# Swapping residues in an antibody against YmaF

The target, YmaF from Eubacteriales: MNPHIHEYKIDSKTSKGHKHKVKGYTDSMLGINSFHIHFFYGVSSYSNHTHYFSGFTGFPIKTANGHVHKIEDILETNNLHEHLLSGYTYEDIAYINRPKLKGAFI

The starting antibody Fv, with VH and VL each numbered sequentially: VH: EVQLVESGGGLVQPGGSLRLSCAASGFNFRRYIMSWVRQAPGKGLEWVSLISNFGDVTYYADSVKGRFTISRDNSKNTLYLQMNSLRAEDTAVYYCARMRRLPVPNDEEVWGQGTLVTVSS VL: DIQMTQSPSSLSASVGDRVTITCQASQDINNRLNWYQQKPGKAPKLLIYDATSLQTGVPSRFSGSGSGTDFTFTISSLQPEDIATYYCQQFGNIPWTFGQGTKVEIK

Here is the predicted structure of the unmutated complex.
């Protein structure tokens, strides 16, 4: 399997009357083939405060044009509450085609 | 104060089993990827296993794959290592460790004190 | 697996000397490298994370540099309390791997 990354754009679950957007690109794949995962990490969108997030994706889930990964996390507690995160990445992007965006690792 | 405390080490014969526990306190355990690292007497560090926040992803070093099982109970803030079919080369101090979260400035990597496992006839 | 080749395996230096330890990764790991200090009978202590970043509470005489495959750890002025074994560790891919260690002693 070729080196690749995934974009994600996921809204957190609502908590205390609001939610945050979680977006970015994963790190390159960890492991090999059907047992690979990706790091994801960053800072949520601002809503009078932000939350850090950091975690591993689930294992690959095949799609028609590639694969995706499950993202599940609990955004770091801030302002006396936390948000659940549950969603999926977009399909894989070859590492050589990776964008040079803020929030990308390195 | 953030702490990790290992327990369950001891003397065991080859082919035996042990279960290590790592009790976590002072932080939100379920947010952290956890790892076991071992060190044979007089030798370097060897990563053994890791487990994701919710326990749905696990990885093992080839030297222990099929014999060791990492697990966690997030309701009890406890990490486990079930070690079966133990061999003399498994003799080591076993550390549990929590991985630092990348975007969090000054987030600490935390290790326990270690628990000694001796596999000898 | 990514092999980490650490040099030297041991060294002996005087108080006040500059000490340099190197680590070479068998593949590009970007900045996914930590440096640890381990004193006898103690758990390893993280000194440098992400190749160059000094952990809070660690004296400024410790530093790290490099990216990709070649990394350097430096103690600018060796102190008696710096007697320890130092390890690099990569987390650029699983399995995570350590260098063999460098034992640092005072002459």
């Amino acid at each position: 399997m070729n080196p690749h990354i995934h974009e994600y754009k996921i809204d957190s679950k609502t908590s205390k009357g609001h939610k945050h957007k979680v977006k970015g690109y994963t790190d390159s794949m960890l492991g090999i083939n059907s047992f690979h995962i990706h790091f994801f990490y960053g800072v949520s969108s601002y809503s009078n405060h932000t939350h850090y997030f950091s975690g591993f994706t689930g294992f690959p889930i095949k799609t028609a044009n590639g694969h995706v990964h499950k993202i599940e996390d609990i955004l770091e507690t801030n302002n006396l509450h936390e948000h659940l995160l549950s969603g999926y990445t977009y399909e894989d992007i070859a590492y050589i085609n990776r964008p040079k965006l803020k929030g990308a690792f390195i | 104060e953030v702490q990790l405390v290992e327990s369950g080490g001891g003397l065991v014969q080859p082919g035996g089993s042990l279960r290590l526990s790592c009790a976590a306190s002072g932080f939100n355990f379920r947010r952290y990827i956890m790892s076991w690292v071992r060190q044979a007497p007089g030798k370097g560090l060897e990563w053994v296993s890791l487990i994701s926040n919710f326990g749905d992803v696990t990885y093992y070093a080839d030297s222990v794959k099929g014999r060791f099982t990492i697990s966690r109970d997030n309701s009890k803030n406890t990490l486990y290592l079930q070690m079966n079919s133990l061999r003399a080369e498994d003799t080591a101090v076993y550390y549990c460790a929590r991985m630092r979260r990348l975007p969090v400035p000054n987030d600490e990597e935390v290790w326990g004190q270690g628990t000694l496992v001796t596999v000898s006839s | 697996d990514i092999q980490m080749t650490q040099s030297p395996s041991s060294l002996s230096a005087s108080v006040g000397d500059r000490v340099t330890i190197t680590c070479q990764a068998s593949q590009d790991i970007n900045n996914r490298l930590n440096w640890y200090q381990q004193k006898p009978g103690k758990a390893p202590k993280l000194l440098i994370y992400d190749a160059t970043s000094l952990q809070t509470g660690v004296p400024s005489r410790f530093s790290g540099s490099g990216s990709g495959t070649d990394f350097t750890f430096t103690i600018s002025s060796l102190q008696p309390e710096d007697i320890a074994t130092y390890y690099c560790q990569q987390f650029g891919n699983i399995p995570w791997t350590f260098g063999q260690g460098t034992k640092v002693e005072i002459k």

All structures and binding outcomes here were predicted by computer, and none was measured in an experiment.

## 1. VL R32I

The first variant replaced VL R32, in CDR-L1, with hydrophobic isoleucine. The starting antibody had no reliable placement on YmaF, so the arginine's partners were unknown.

The variant ranked worse. Its placement was also uncertain, leaving no contacts to explain the result. The starting sequence remained the working design.

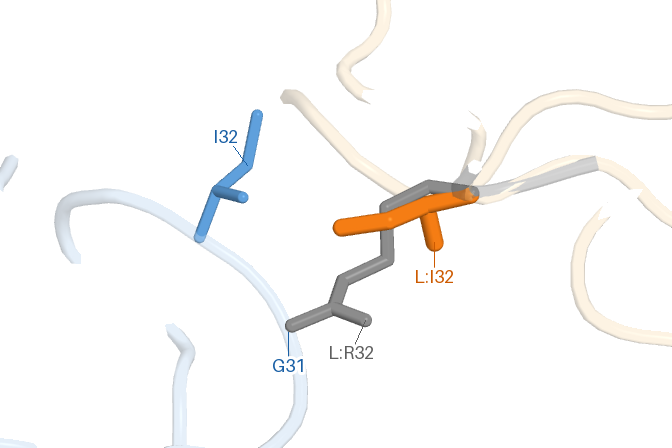
VL R32I near target G31 and I32, with the old binder laid onto the new pose, the old side chain in gray, the new one in orange and target residues in blue. Only one of the repeated predictions is pictured each time, with dashes for its possible hydrogen bonds; the discussion ignores those that don't recur across predictions.

## 2. VH D56S and VL W96F

One swap removed a negative charge from CDR-H2, and the other shrank an aromatic ring system in CDR-L3. Neither original residue had contacts that could be trusted.

The pair brought a large predicted gain and became the working design. The antibody now settled into a defined position, with VL F96 against target F56 and VH S56 grazing target F59. The smaller ring may have fitted this hydrophobic surface better, or losing the charge may have helped, but neither swap was tested alone.

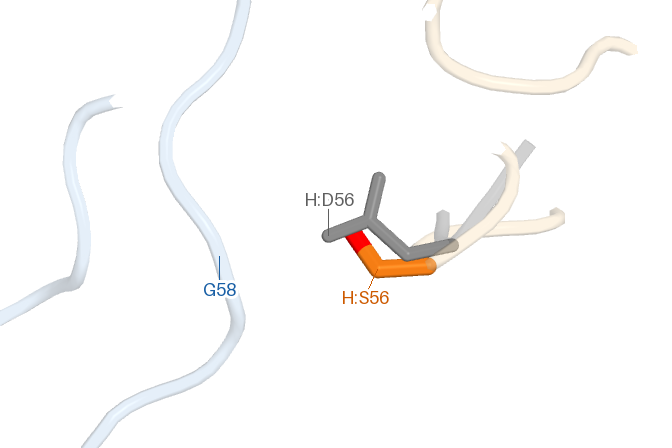
VH D56S, shown with target G58.

## 3. VL N93S

VL N93, in CDR-L3, formed a hydrogen bond to the backbone of target G31. This variant shortened it to serine.

It ranked far worse. Serine only brushed target L30 and G31, probably too short to make the bond. Across the interface, VH R101 lost its hydrogen bond to the target S54 backbone and its salt bridge with target D73. New contacts from VH R31 to target T77 and from VH M99 to target F39 evidently did not compensate.

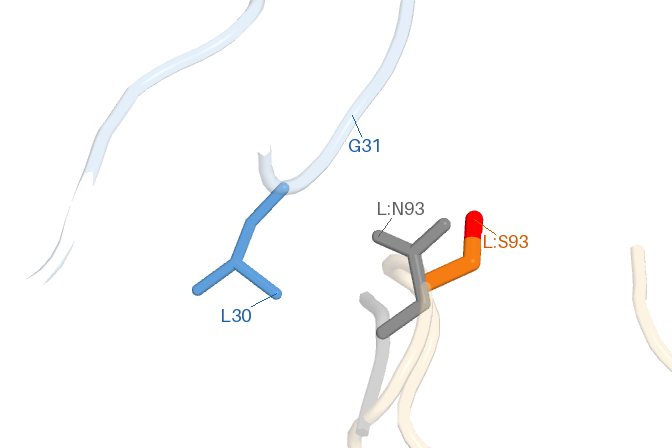
VL N93S beside target L30 and G31.

## 4. VH Y32H and VL F96Y

VH Y32, in CDR-H1, had no consistent contact with YmaF and became histidine. VL F96, which rested on target F56, gained a hydroxyl as tyrosine.

Predicted binding was reduced. The histidine found no steady partner, and the tyrosine scarcely met target F56. VH R101 lost its bonds to target S54 and D73, although VL R32 reached target Y41 and VL N93 leaned on target L30. A hydroxyl may suit the hydrophobic patch poorly, though the histidine could share the blame.

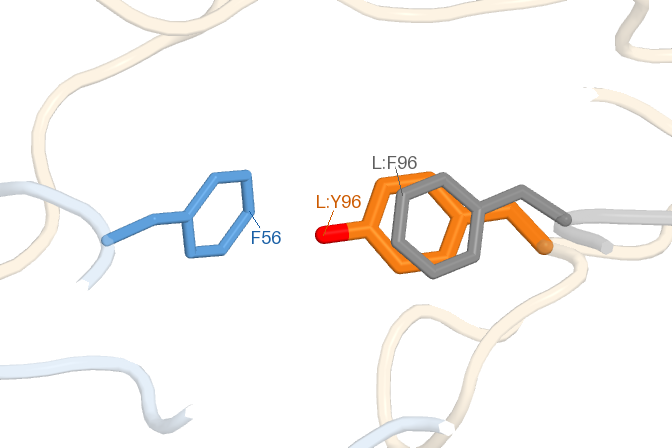
VL F96Y next to target F56.

## 5. VH Y59N and VL N93D

VH Y59, in CDR-H2, lay against target F35, I37 and F59 and hydrogen-bonded to the F35 backbone. It became asparagine, while VL N93, bonded to target G31, became aspartate.

The result was a predicted loss. The aspartate kept the G31 bond, but VH N59 made no lasting contact, and VH R101 let go of target S54. Added contacts with target F39 and Y41 did not offset this. Removing a broad ring from a hydrophobic cluster was the likeliest cause, although the aspartate's charge may also have mattered.

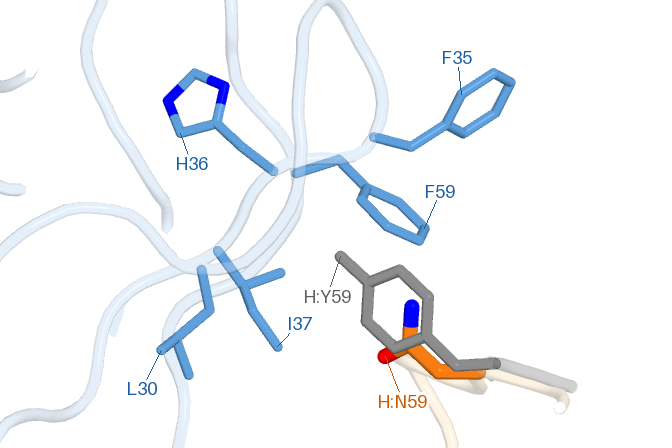
VH Y59N among target L30, F35, H36, I37 and F59.

## 6. VH F54K and VL N93W

VH F54, in CDR-H2, covered target E72, D73 and I74, and was changed to lysine. Tryptophan replaced VL N93, the partner of target G31.

This variant was predicted to bind far worse and could no longer be placed reliably. Lysine might seem a good match for acidic neighbors, but the ring may have served mainly as a flat nonpolar surface. Tryptophan could also have crowded the target's G31 loop, and the two effects could not be separated.

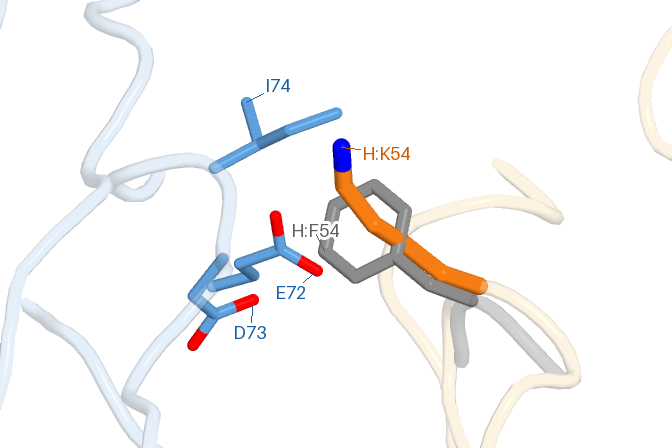
VH F54K with target E72, D73 and I74.

## 7. VH F54I and VH R101T

Here VH F54, lying along target E72 to I74, became isoleucine. Threonine replaced VH R101, the CDR-H3 residue bonded to the target S54 backbone and paired with target D73.

A large predicted loss followed, again without a dependable binding position. Threonine lacks arginine's reach and charge, and isoleucine lacks a flat ring. Together, the swaps may have stripped too much support from the area around target D73.

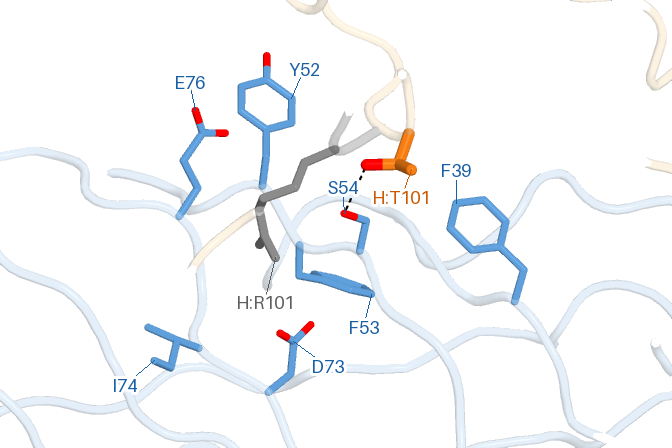
VH R101T, with target residues including Y52, S54, D73 and E76.

## 8. VL F96N

This variant exchanged the ring of VL F96, which sat against target F56, for a small polar amide.

The swap was expected to hurt binding. Asparagine made no steady contact, VH I33 left target G55, and VH R101 lost its bonds to target S54 and D73. As a lone swap, it gave clearer evidence than variant 4 that phenylalanine suited this site, probably by burying nonpolar surface against target F56.

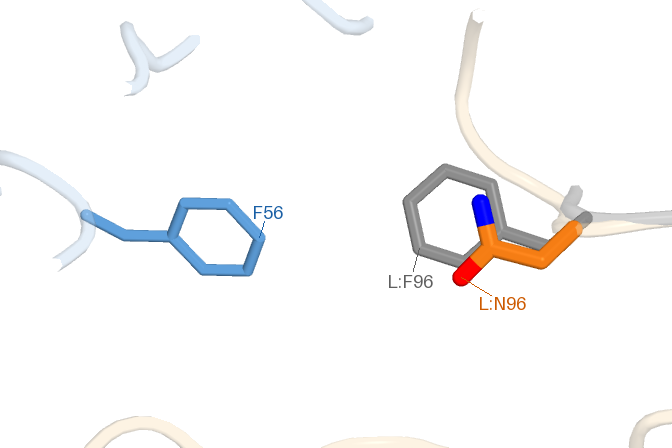
VL F96N facing target F56.

## 9. VH R31Y

VH R31, in CDR-H1, lay across target I74 and E76. Tyrosine took its place.

Predicted binding was essentially unchanged. The tyrosine kept those contacts and added hydrogen bonds to target T77 and E82, but VH R101 lost its salt bridge with target D73. The gains and the loss may have cancelled, and the working design kept its arginine.

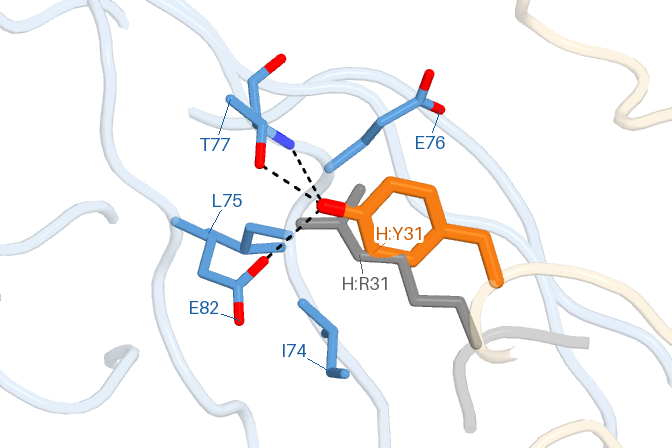
VH R31Y alongside target I74, L75, E76, T77 and E82.

## 10. VH R101P

Proline was substituted for VH R101, which had linked CDR-H3 to the target S54 backbone and to target D73.

The variant ranked worse. The antibody shifted on YmaF, and the proline made only glancing contact with target S54. Proline can neither donate a hydrogen bond nor pair with an acid, and it restricts the backbone. Like variant 7, this suggested that the position benefited from a long, positively charged side chain.

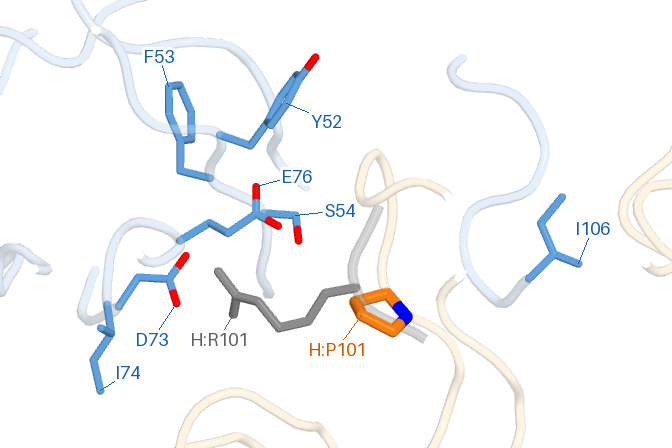
VH R101P near target Y52, F53, S54 and D73.

## 11. VH R30W and VH F54E

VH R30, in CDR-H1, touched target I74 and formed a salt bridge with target E82. It became tryptophan, while VH F54, on target E72 to I74, became glutamate.

Predicted binding was sharply reduced, and the antibody's position became uncertain. The pair removed a positive charge and added a negative one beside an acidic patch, so repulsion was plausible. Every variant lacking VH F54 had fared badly, but each had carried a second swap.

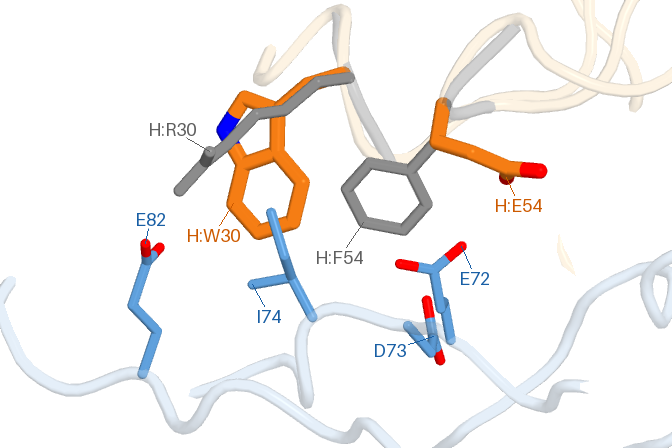
VH R30W and F54E near target E72, D73, I74 and E82, with the variant laid onto the earlier design's pose.

## 12. VH S56T

VH S56 only skimmed target F59. Changing it to threonine added a methyl group.

The variant ranked about the same. Threonine touched target F59 just as lightly, suggesting that the methyl found little to grip. The working design retained serine.

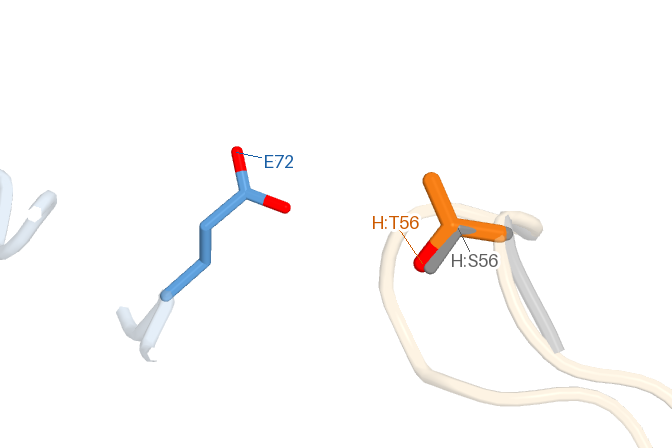
VH S56T, shown with target E72.

## 13. VH P103G

VH P103, in CDR-H3, pressed against target Y41, G42 and Y52. Glycine removed its ring and freed the backbone.

The variant was predicted to bind far better and became the working design. Glycine itself hardly touched target Y41 and Y52, and VH I33 lost contact with target G55. However, VL R32 gained a hydrogen bond to target Y41, VL F91 met target F39, and VL F96 reached target L30. A smaller, more flexible residue may have let CDR-H3 relax and VL seat more closely. The new contacts were probably only part of the reason, since those of VL R32 and F91 had also appeared in variant 5.

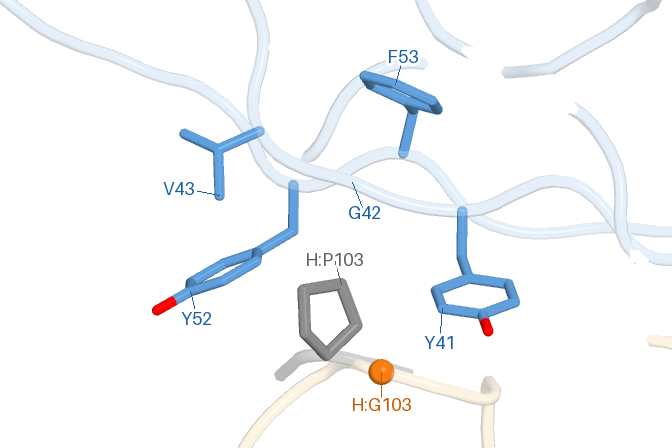
VH P103G beside target Y41, G42, V43, Y52 and F53.

## 14. VH R31Y and VH S56L

In the new working design, VH R31 lay on target I74 and E76, with a hydrogen bond to the I74 backbone and a salt bridge to E76. It became tyrosine, and VH S56, lightly touching target F59 and E72, became leucine.

Together they produced a predicted loss. Tyrosine kept the packing and bonded to target E82 but gave up the arginine's polar links, while leucine added no firmer contact. VH R101 also lost its bonds to target S54 and D73. The tyrosine had been neutral in variant 9, but the arginine now may have had more to lose. A cost from the leucine could not be excluded.

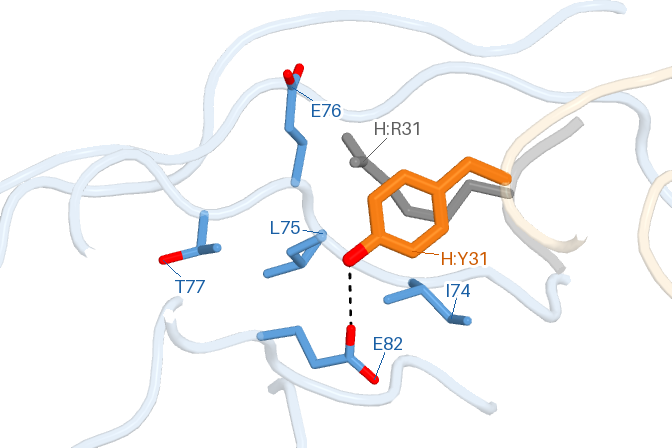
VH R31Y with target I74, L75, E76, T77 and E82.

## 15. VH I33Y

VH I33, in CDR-H1, rested against target F56 and was enlarged to tyrosine.

The variant ranked worse, even though tyrosine covered target G55 and F56 and hydrogen-bonded to the F56 backbone. VH R31 and R101 gained salt bridges to target E82 and E76, respectively, while VH R31 lost its bond to the target I74 backbone. These contacts did not clearly explain the outcome, although the larger ring may have strained the fit.

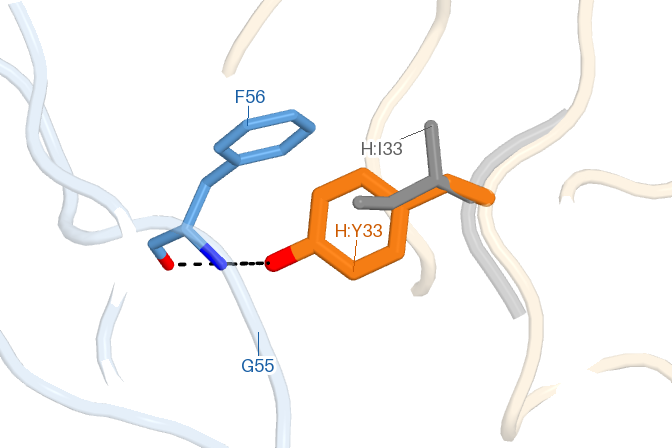
VH I33Y against target G55 and F56.

## The final design

Variant 13 was the best overall, carrying VH D56S, VH P103G and VL W96F. It ranked far better than the start and had a confidently predicted interface.

Its sequence: VH: EVQLVESGGGLVQPGGSLRLSCAASGFNFRRYIMSWVRQAPGKGLEWVSLISNFGSVTYYADSVKGRFTISRDNSKNTLYLQMNSLRAEDTAVYYCARMRRLGVPNDEEVWGQGTLVTVSS VL: DIQMTQSPSSLSASVGDRVTITCQASQDINNRLNWYQQKPGKAPKLLIYDATSLQTGVPSRFSGSGSGTDFTFTISSLQPEDIATYYCQQFGNIPFTFGQGTKVEIK

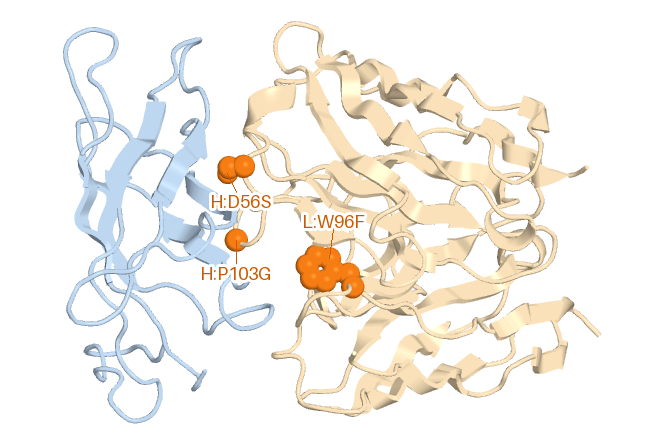
The final complex, with YmaF in pale blue, the antibody in pale orange and the side chains that differ from the start as orange spheres.

## What YmaF wants from a binder

The predictions favored nonpolar cover for the target's aromatic surface. VL F96, VH I33 and VH L50 met target F56, while VH V57 and Y59 covered target I37 and F59. VH M99, VH L102 and VL F91 gathered on target F39, and VH V104 and P105 lay on target Y52.

At the target's acidic patch, they favored arginines, with VH R30, R31 and R101 pairing with E82, E76 and D73, respectively, and the ring of VH F54 over E72 and I74. VL R32 supplied another positive charge opposite target D27. VL 93 appeared to need a polar side chain long enough to reach the target G31 backbone. Glycine was strongly preferred to proline at VH 103, and either serine or threonine suited VH 56.

The predictions argued against polar replacements at VL 96, tyrosine at VH 33 and the loss of VH R101. Less certainly, because those swaps came in pairs, they argued against removing the rings at VH 54 and 59. Extra contacts alone did not ensure better predicted binding, and the clearest gain from a single swap came from removing a side chain.